User: The target is the ABM domain-containing protein from Anaerolinea, and the starting binder is a nanobody. Both are numbered straight along the chain.
Target sequence: MYATILRGQVSRENWGRLQTEYEKLLLSKPEEVLETFLLQSEDQPNLWQIVTLWRSEKAFRKAVEEKKTEACEALFCDMGSVPERLHFHVRRGFERI
Starting nanobody, the first baseline: EVQLAESGGGLVEPGGSLRLSCAASGRTFSSYMMGWGRQAPGKQRELVATISPGGYTNYVDSVKGRFTISRDNAKNTVYLQMNSLKPEDTAVYYCNATKPSSYGPPLESWGQGTQVTVSS

Predicted complex (target, then binder):
């Protein structure tokens, strides 16, 4: 499994729109995505993250090549922040059924 | 990479107007988030207006209602219309182009700048 985080700053007036537009994107999420979450930092309320769990690094690279990752990037840009993308190999984990 | 060239700066009286232009070179102008930053003497550069690839604009409070950013993707050009200029708007104005990267930090480019001076 492979994890990515899109991280950006979103001003208070855009918090509602961000959530609404994110929910629309969930209707067309790529098959390569296992899970995705929209997170708001409690300590820094303008800091938002989209955490995505991918089937594999190869699955993420395929989604990049097919331009399936651009929608979430555009989401942050439309809120006035160009996001940073962080990448992680998942080494250990647990999931409750 | 994108190369950026600003124009339209100059000397203007308080309450006056200027229009800045930024010509961009490169294949993917329409995919960049474009913006204008400014740097007054002895201060940090600050981004004051942005326009997304989809045409959404954002402004800092100090310029809202006075400045308007726009883009022409056919001409690879971004504009800043500055109205009701104040002496505190005096700065070098820089064009900014930023693109999300699939890996790591955003890709960012700045122009060389154009001087705007608001003085009576």
């Amino acid at each position: 499994m492979y994890a990515t985080i899109l991280r950006g700053q979103v001003s208070r007036e855009n918090w509602g729109r961000l959530q609404t537009e994110y929910e629309k994107l969930l209707l067309s999420k790529p098959e390569e995505v296992l899970e995705t979450f929209l997170l708001q930092s409690e300590d820094q309320p303008n800091l938002w993250q989209i955490v995505t769990l991918w089937r594999s690094e190869k699955a993420f690279r395929k989604a990049v090549e097919e331009k399936k990752t651009e929608a979430c990037e555009a989401l942050f840009c439309d809120m006035g922040s160009v996001p940073e993308r962080l990448h992680f190999h998942v080494r250990r984990g647990f999931e409750r059924i | 990479e994108v190369q950026l060239a600003e124009s339209g700066g100059g000397l203007v009286e308080p309450g006056g107007s200027l229009r800045l232009s930024c010509a961009a070179s490169g294949r993917t102008f329409s995919s960049y988030m474009m913006g204008w930053g400014r740097q007054a003497p002895g201060k940090q550069r600050e981004l004051v207006a942005t326009i997304s690839p989809g045409g959404y604009t954002n402004y800092v409070d100090s310029v809202k209602g006075r400045f308007t950013i726009s883009r022409d993707n056919a001409k690879n050009t971004v504009y800043l219309q500055m109205n009701s200029l104040k002496p505190e708007d005096t700065a070098v104005y820089y064009c900014n182009a930023t693109k999300p990267s699939s890996y790591g930090p955003p890709l960012e480019s700045w122009g060389q700048g154009t001087q705007v001076t608001v003085s009576s």
The structures and the outcomes discussed here all come from computation; none of them has been measured in a laboratory. The first mutant carries two swaps in CDR2, serine 52 to arginine and tyrosine 56 to asparagine. How does it do?

Model: It is far inferior by the score, so the baseline stays as it is. In the baseline, the binder's Ser52 sits against the target's Cys77 and Asp78 and hydrogen-bonds to Asp78, while Tyr56 lies against the target's Arg17 and Asp78. With both swaps in place, the model no longer settles on a dependable placement at this site. Arginine could in principle attract Asp78, so charge alone doesn't explain the drop, and the pair can't tell us which swap matters more.

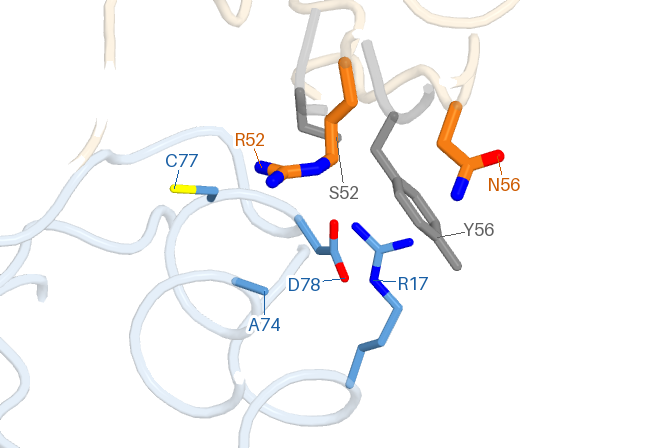
Serine 52 to arginine and tyrosine 56 to asparagine near the target's Arg17, Ala74, Cys77 and Asp78, with the old side chains gray, the new ones orange and the target's residues blue. The close-ups each come from a single predicted structure, whose polar contacts are dashed; the text goes by what most predictions agree on, which may be fewer bonds.

User: The next mutant swaps serine 52 to threonine in CDR2 and tyrosine 103 to aspartate in CDR3. What happens?

Model: This one is expected to be a much weaker binder, and neither swap is kept. Ser52 has the contacts with Cys77 and Asp78 already described. Tyr103 rests its ring on the target's Phe60 and His87. The double mutant has no reliable pose. A likely contributor is aspartate, which puts a negative charge where an aromatic ring had been, but threonine's share remains unknown.

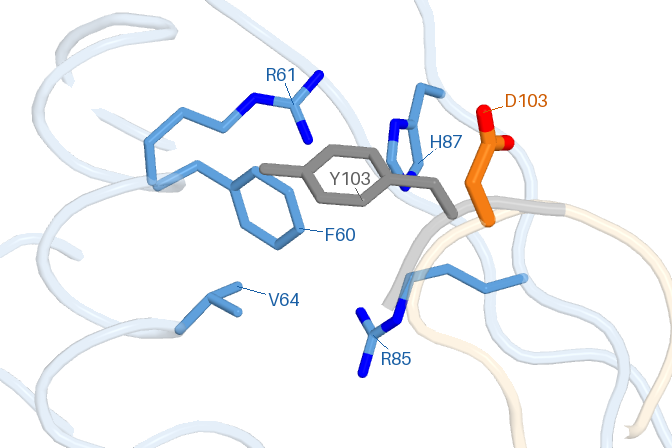
Tyrosine 103 to aspartate, with the target's Phe60, Arg61, Val64, Arg85 and His87.

User: Now a single swap in CDR1, methionine 33 to arginine. Better or worse?

Model: Worse: it comes out behind in the prediction, and the baseline keeps its methionine. Met33 lies against the target's Cys77, Gly80 and Val82. Arginine holds on to Val82 only. The probable reason is polarity, since a charged side chain gains little from a largely nonpolar patch that suits methionine.

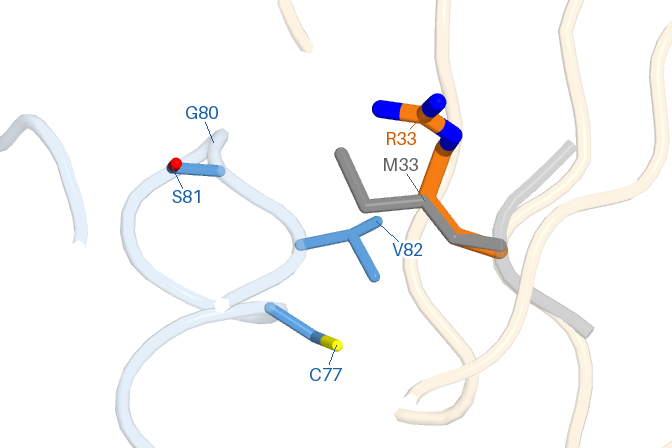
Methionine 33 to arginine beside the target's Cys77, Gly80, Ser81 and Val82.

User: In CDR3, glycine 104 to threonine. Does that change the ranking?

Model: Hardly at all; the mutant ranks about level with the baseline in the prediction, and the swap isn't carried forward. Gly104 pairs backbone to backbone with the target's Arg85 through a hydrogen bond, and Thr104 has no lasting contact. Tyr103 also loses His87, and Pro106 loses Glu84. Against that, the side chain of Asn58 gains a hydrogen bond to the backbone of Asp78. That gain may offset the losses, though the contacts don't settle it.

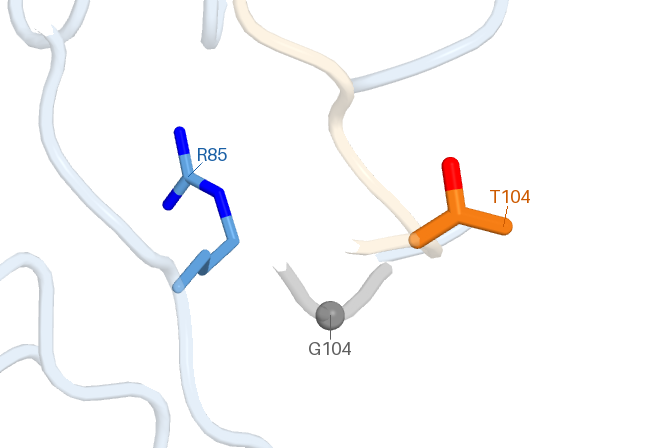
Glycine 104 to threonine, next to the target's Arg85.

User: Tyrosine 103 comes up again, this time going to phenylalanine. What does the prediction say?

Model: It shows no clear difference in expected affinity, so tyrosine stays in the baseline. Tyr103 touches both Phe60 and His87 on the target; Phe103 keeps His87 and lets go of Phe60. The swap removes only a hydroxyl group and leaves the aromatic ring, which probably explains why so little changes.

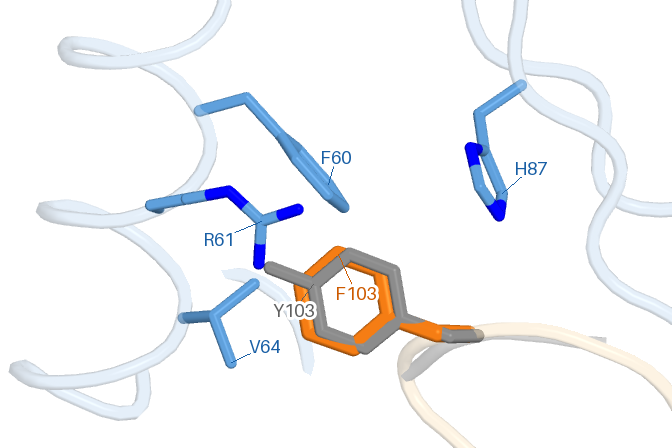
Tyrosine 103 to phenylalanine, with the target's Phe60, Arg61, Val64 and His87.

User: Proline 100, also in CDR3, to phenylalanine?

Model: This mutant is superior by the score and becomes the new baseline. Pro100 touches the target's Glu73, Cys77, Val82 and Pro83. Phe100 keeps Glu73 and Pro83, gives up Cys77 and Val82, and reaches Leu6 and Arg85. There are costs nearby: Met33 leaves Cys77, and Ser102 loses both Val64 and its backbone hydrogen bond to His87. There are gains too, as Asn58 now bonds to the backbone of Asp78 and Pro105 meets Glu84. The larger aromatic surface of phenylalanine is the likeliest source of the advantage.

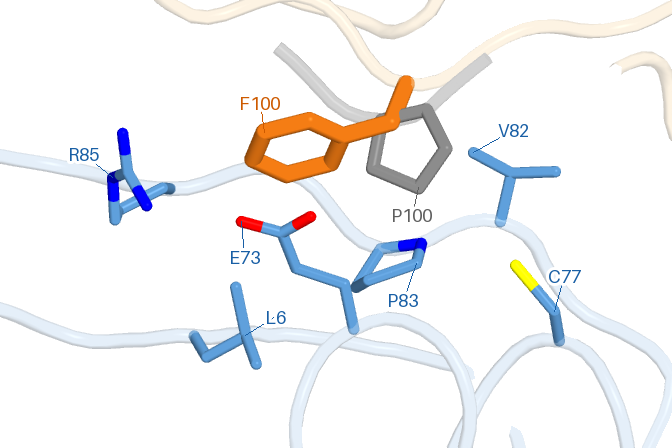
Proline 100 to phenylalanine among the target's Leu6, Glu73, Cys77, Val82, Pro83 and Arg85.

User: On that baseline, two swaps together: threonine 50 to arginine in CDR2 and serine 102 to valine in CDR3. How does the pair fare?

Model: Very poorly; it is expected to reduce affinity by a wide margin, and both swaps are dropped. Neither original residue does much here: Thr50 only grazes the target's Gly80, and Ser102 comes just within reach of Arg85 and His87. In the mutant the pose can't be trusted. One possible cause is the bulk and charge of arginine beside Gly80, but the two swaps were never separated, so valine could be responsible as well.

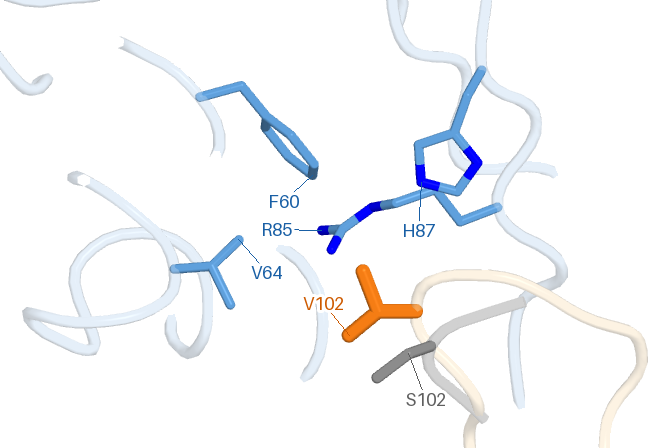
Serine 102 to valine, with the target's Phe60, Val64, Arg85 and His87.

User: Back in CDR2, tyrosine 56 to serine on its own?

Model: The mutant and the baseline are close to a tie by the score, and tyrosine is retained. In this baseline Tyr56 rests against the target's Asp78. Ser56 still touches Asp78 and adds a hydrogen bond to it. The loss of aromatic surface is perhaps balanced by that new polar contact.

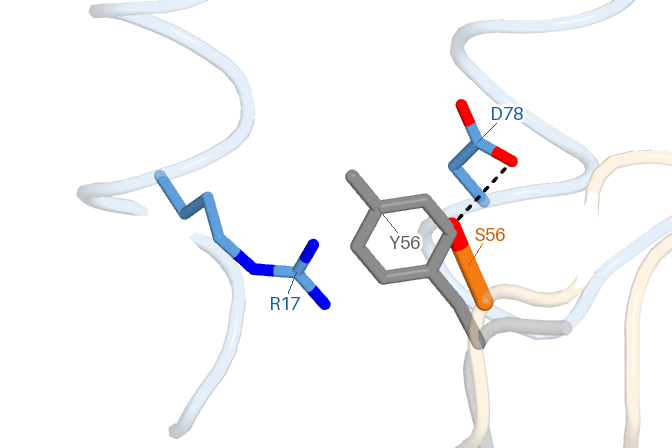
Tyrosine 56 to serine, facing the target's Arg17 and Asp78.

User: Asparagine 58, a little further along CDR2, to serine?

Model: It ranks worse in the prediction, so asparagine stays. Asn58 makes hydrogen bonds to the target's Asn14 and to the backbone of Asp78, and it also lies against Gly80. Ser58 makes no lasting contact. Some neighbors compensate, with Tyr56 bonding to Asn14 and Arg17 and Met33 returning to Cys77, while Pro106 loses Glu84. Serine is probably too short to replace what asparagine does.

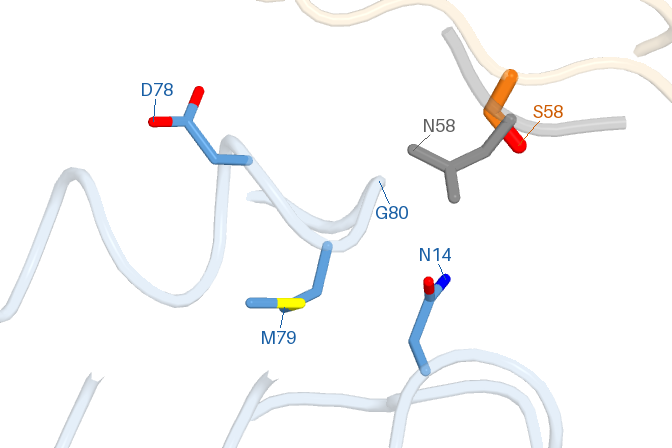
Asparagine 58 to serine, with the target's Asn14, Asp78, Met79 and Gly80.

User: Serine 52 to aspartate, with nothing else altered?

Model: That is predicted to be a far weaker binder, and the baseline is unchanged. Ser52 touches Cys77 and Asp78 and hydrogen-bonds to Asp78. With aspartate there, the model gives no trustworthy pose. Two negative charges would face each other, binder Asp52 against target Asp78, and their repulsion is a reasonable explanation.

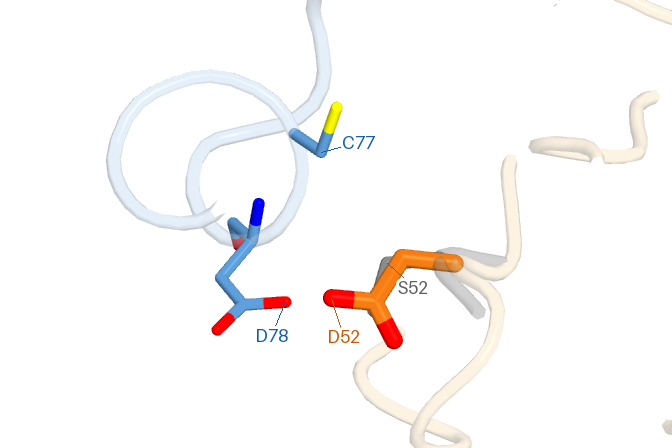
Serine 52 to aspartate, laid onto the earlier design's pose, beside the target's Cys77 and Asp78.

User: Methionine 33 in CDR1 to serine?

Model: The mutant comes out far behind in the prediction, and Met33 is kept. In the current baseline, Met33 covers the target's Gly80, Ser81 and Val82. Once it is serine, the predicted placement is no longer dependable. Serine is small and polar, so it likely leaves much of that nonpolar contact unfilled.

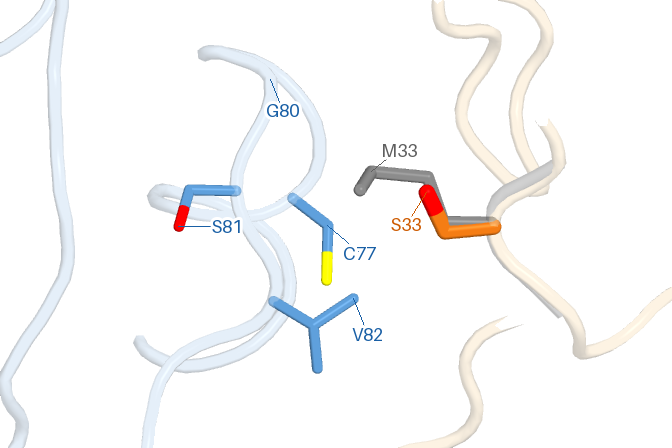
Methionine 33 to serine, laid onto the earlier design's pose, near the target's Cys77, Gly80, Ser81 and Val82.

User: Two neighbors in CDR3 next: lysine 99 to phenylalanine and phenylalanine 100 to glutamate. What is the result?

Model: Expected affinity falls sharply, and neither swap is adopted. Lys99 has only a marginal contact with the target's Val82, whereas Phe100 touches Leu6, Glu73, Pro83 and Arg85. The double mutant has no pose worth relying on. Glu100 would bring a negative charge close to the target's Glu73, which may hurt despite Arg85 being nearby. The effect of Phe99 can't be separated out.

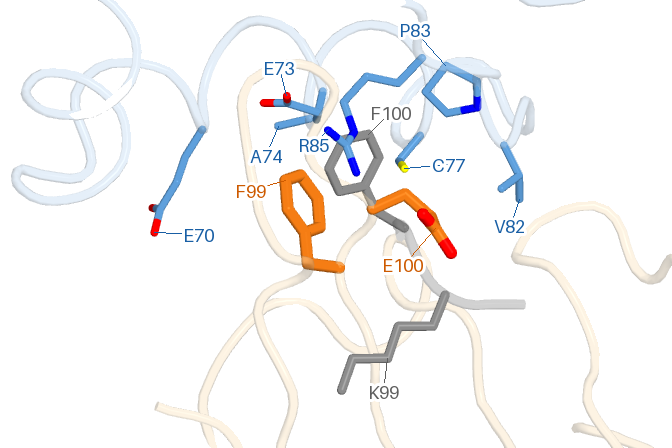
Lysine 99 to phenylalanine and phenylalanine 100 to glutamate, with the target's Glu70, Glu73, Ala74, Cys77, Val82, Pro83 and Arg85.

User: Serine 102 in CDR3 to glutamine, as a single swap?

Model: It is expected to enhance affinity, and the mutant becomes the new baseline, carrying both Phe100 and Gln102. Ser102 has only slight contact with the target's Arg85 and His87. Gln102 lies against Val64, hydrogen-bonds to Arg85, and makes a backbone hydrogen bond to His87. Met33 regains Cys77 and Phe100 gains Val82, while Pro105 loses Glu84. Glutamine's longer polar side chain probably makes the difference, by reaching what serine can't.

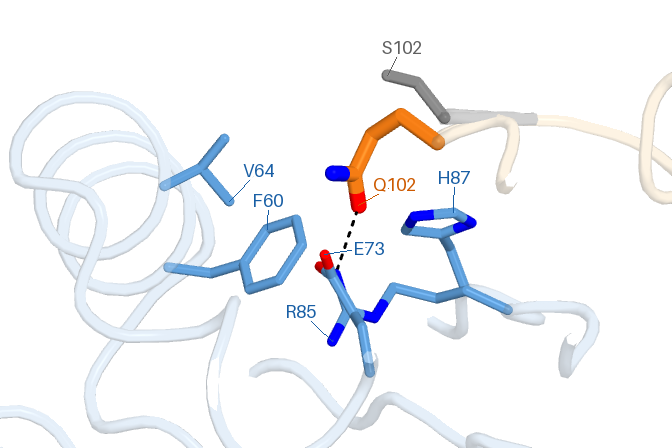
Serine 102 to glutamine, with the target's Phe60, Val64, Glu73, Arg85 and His87.

User: Tyrosine 56 to serine once more, now on this newer baseline. Same result as before?

Model: No, this time the swap is far inferior by the score, and tyrosine stays. Tyr56 again rests against the target's Asp78, but the serine mutant now lacks a reliable pose. Losing the large aromatic side chain could be the cause, yet the same swap made little difference on the previous baseline. The contacts don't explain why the two backgrounds differ.

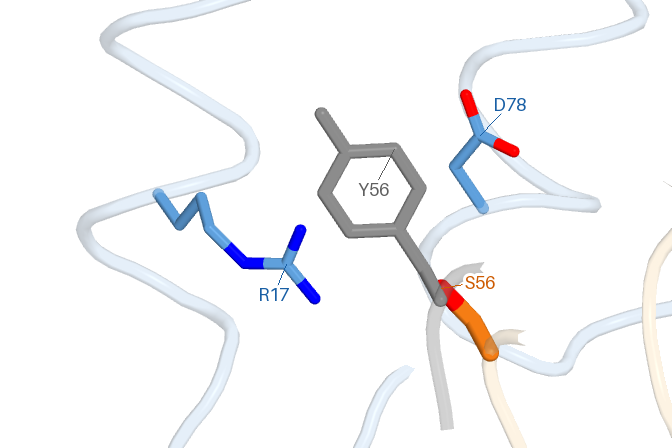
Tyrosine 56 to serine on the newer baseline, facing the target's Arg17 and Asp78.

User: What about serine 52 to phenylalanine?

Model: It ranks much worse in the prediction and is not carried forward. Ser52 still has its contacts with Cys77 and Asp78, including the hydrogen bond to Asp78. Phenylalanine can't form that bond with its side chain, and it is far bulkier. Either could account for the model failing to find a firm placement.

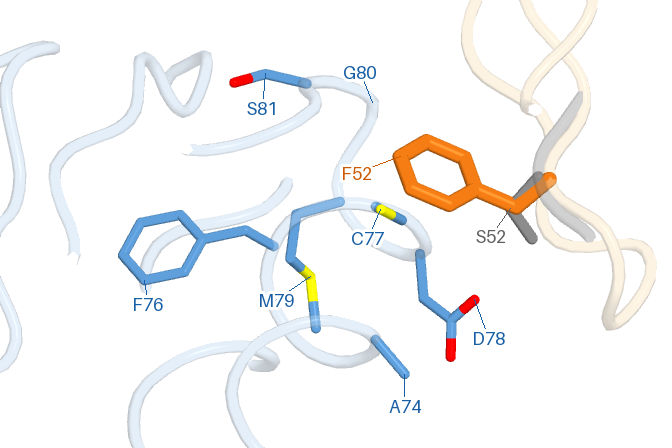
Serine 52 to phenylalanine, laid onto the earlier design's pose, with the target's Ala74, Phe76, Cys77, Asp78, Met79, Gly80 and Ser81.

User: A pair again: glycine 54 to arginine in CDR2 and threonine 98 to glutamine in CDR3?

Model: Together they come out ahead in the prediction, and both join the baseline. Gly54 has only a faint contact with the target's Asp78, and Arg54 forms a salt bridge with it. Thr98 touches Val82, and so does Gln98. Phe100 loses Val82 and Pro106 loses Glu84. The new pairing of opposite charges is the most visible gain, but the swaps were made together, so the credit can't be assigned.

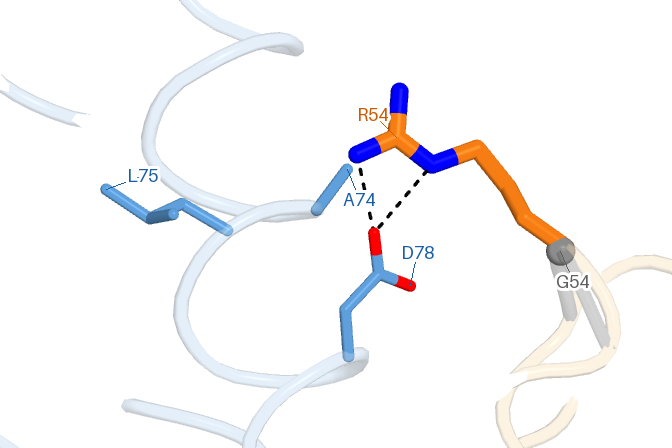
Glycine 54 to arginine, with the target's Ala74, Leu75 and Asp78.

User: On that baseline, tyrosine 56 to asparagine in CDR2 with proline 105 to lysine in CDR3?

Model: The pair is expected to be a weaker binder, and the baseline stands. Tyr56 touches the target's Arg17 and Asp78; Asn56 hydrogen-bonds to both and stays against Asp78. Residue 105 has only a weak contact with Glu84, as proline or as lysine. Meanwhile Gln102 loses Val64 and its backbone hydrogen bond to His87. Those losses may be what counts, though which swap causes them is unclear.

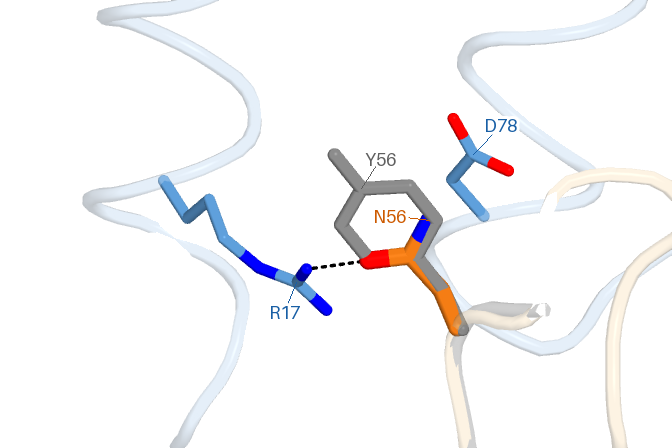
Tyrosine 56 to asparagine, with the target's Arg17 and Asp78.

User: Which design is the overall best, then?

Model: The baseline carrying Arg54, Gln98, Phe100 and Gln102, which is predicted to be a far stronger binder than the start.
Final nanobody: EVQLAESGGGLVEPGGSLRLSCAASGRTFSSYMMGWGRQAPGKQRELVATISPRGYTNYVDSVKGRFTISRDNAKNTVYLQMNSLKPEDTAVYYCNAQKFSQYGPPLESWGQGTQVTVSS

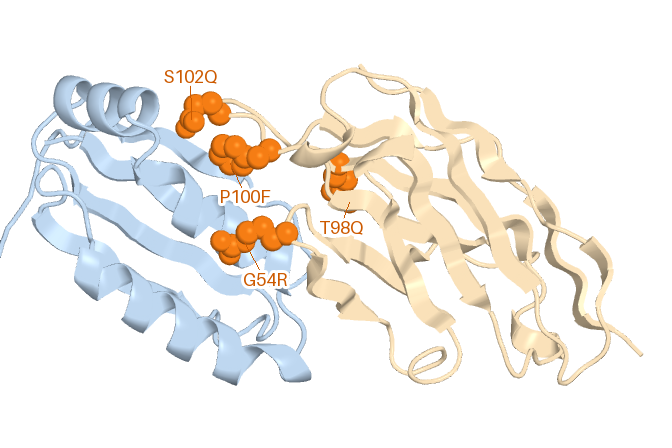
The whole final complex, with the target in pale blue, the binder in pale orange, and the side chains that differ from the start as orange spheres.

User: And what does this target want from a binder?

Model: The predictions favor a nonpolar center with well-placed polar contacts around it. At position 33, methionine suits the patch around the target's Gly80 and Val82; arginine and serine both do worse. At 100, a large aromatic side chain beats proline, while glutamate fails in a pair.

Around the target's Asp78, position 52 should stay serine. Aspartate and phenylalanine each fail alone, and arginine and threonine fail only in pairs, so those two are less certain. Asn58 is worth keeping for its hydrogen bonds. Arginine at 54 looks favorable for its salt bridge with Asp78, though it arrived together with Gln98. Tyrosine is the safest choice at 56, because serine ranges from neutral to very poor depending on the background, and asparagine has only been tried in losing pairs.

Toward the target's Arg85 and His87, glutamine at 102 does better than serine. Position 103 calls for an aromatic ring, with tyrosine and phenylalanine nearly equal. Gly104 tolerates threonine.

The main things to avoid are negative charge facing Asp78 and, more tentatively, near Glu73, along with small or charged side chains in place of Met33.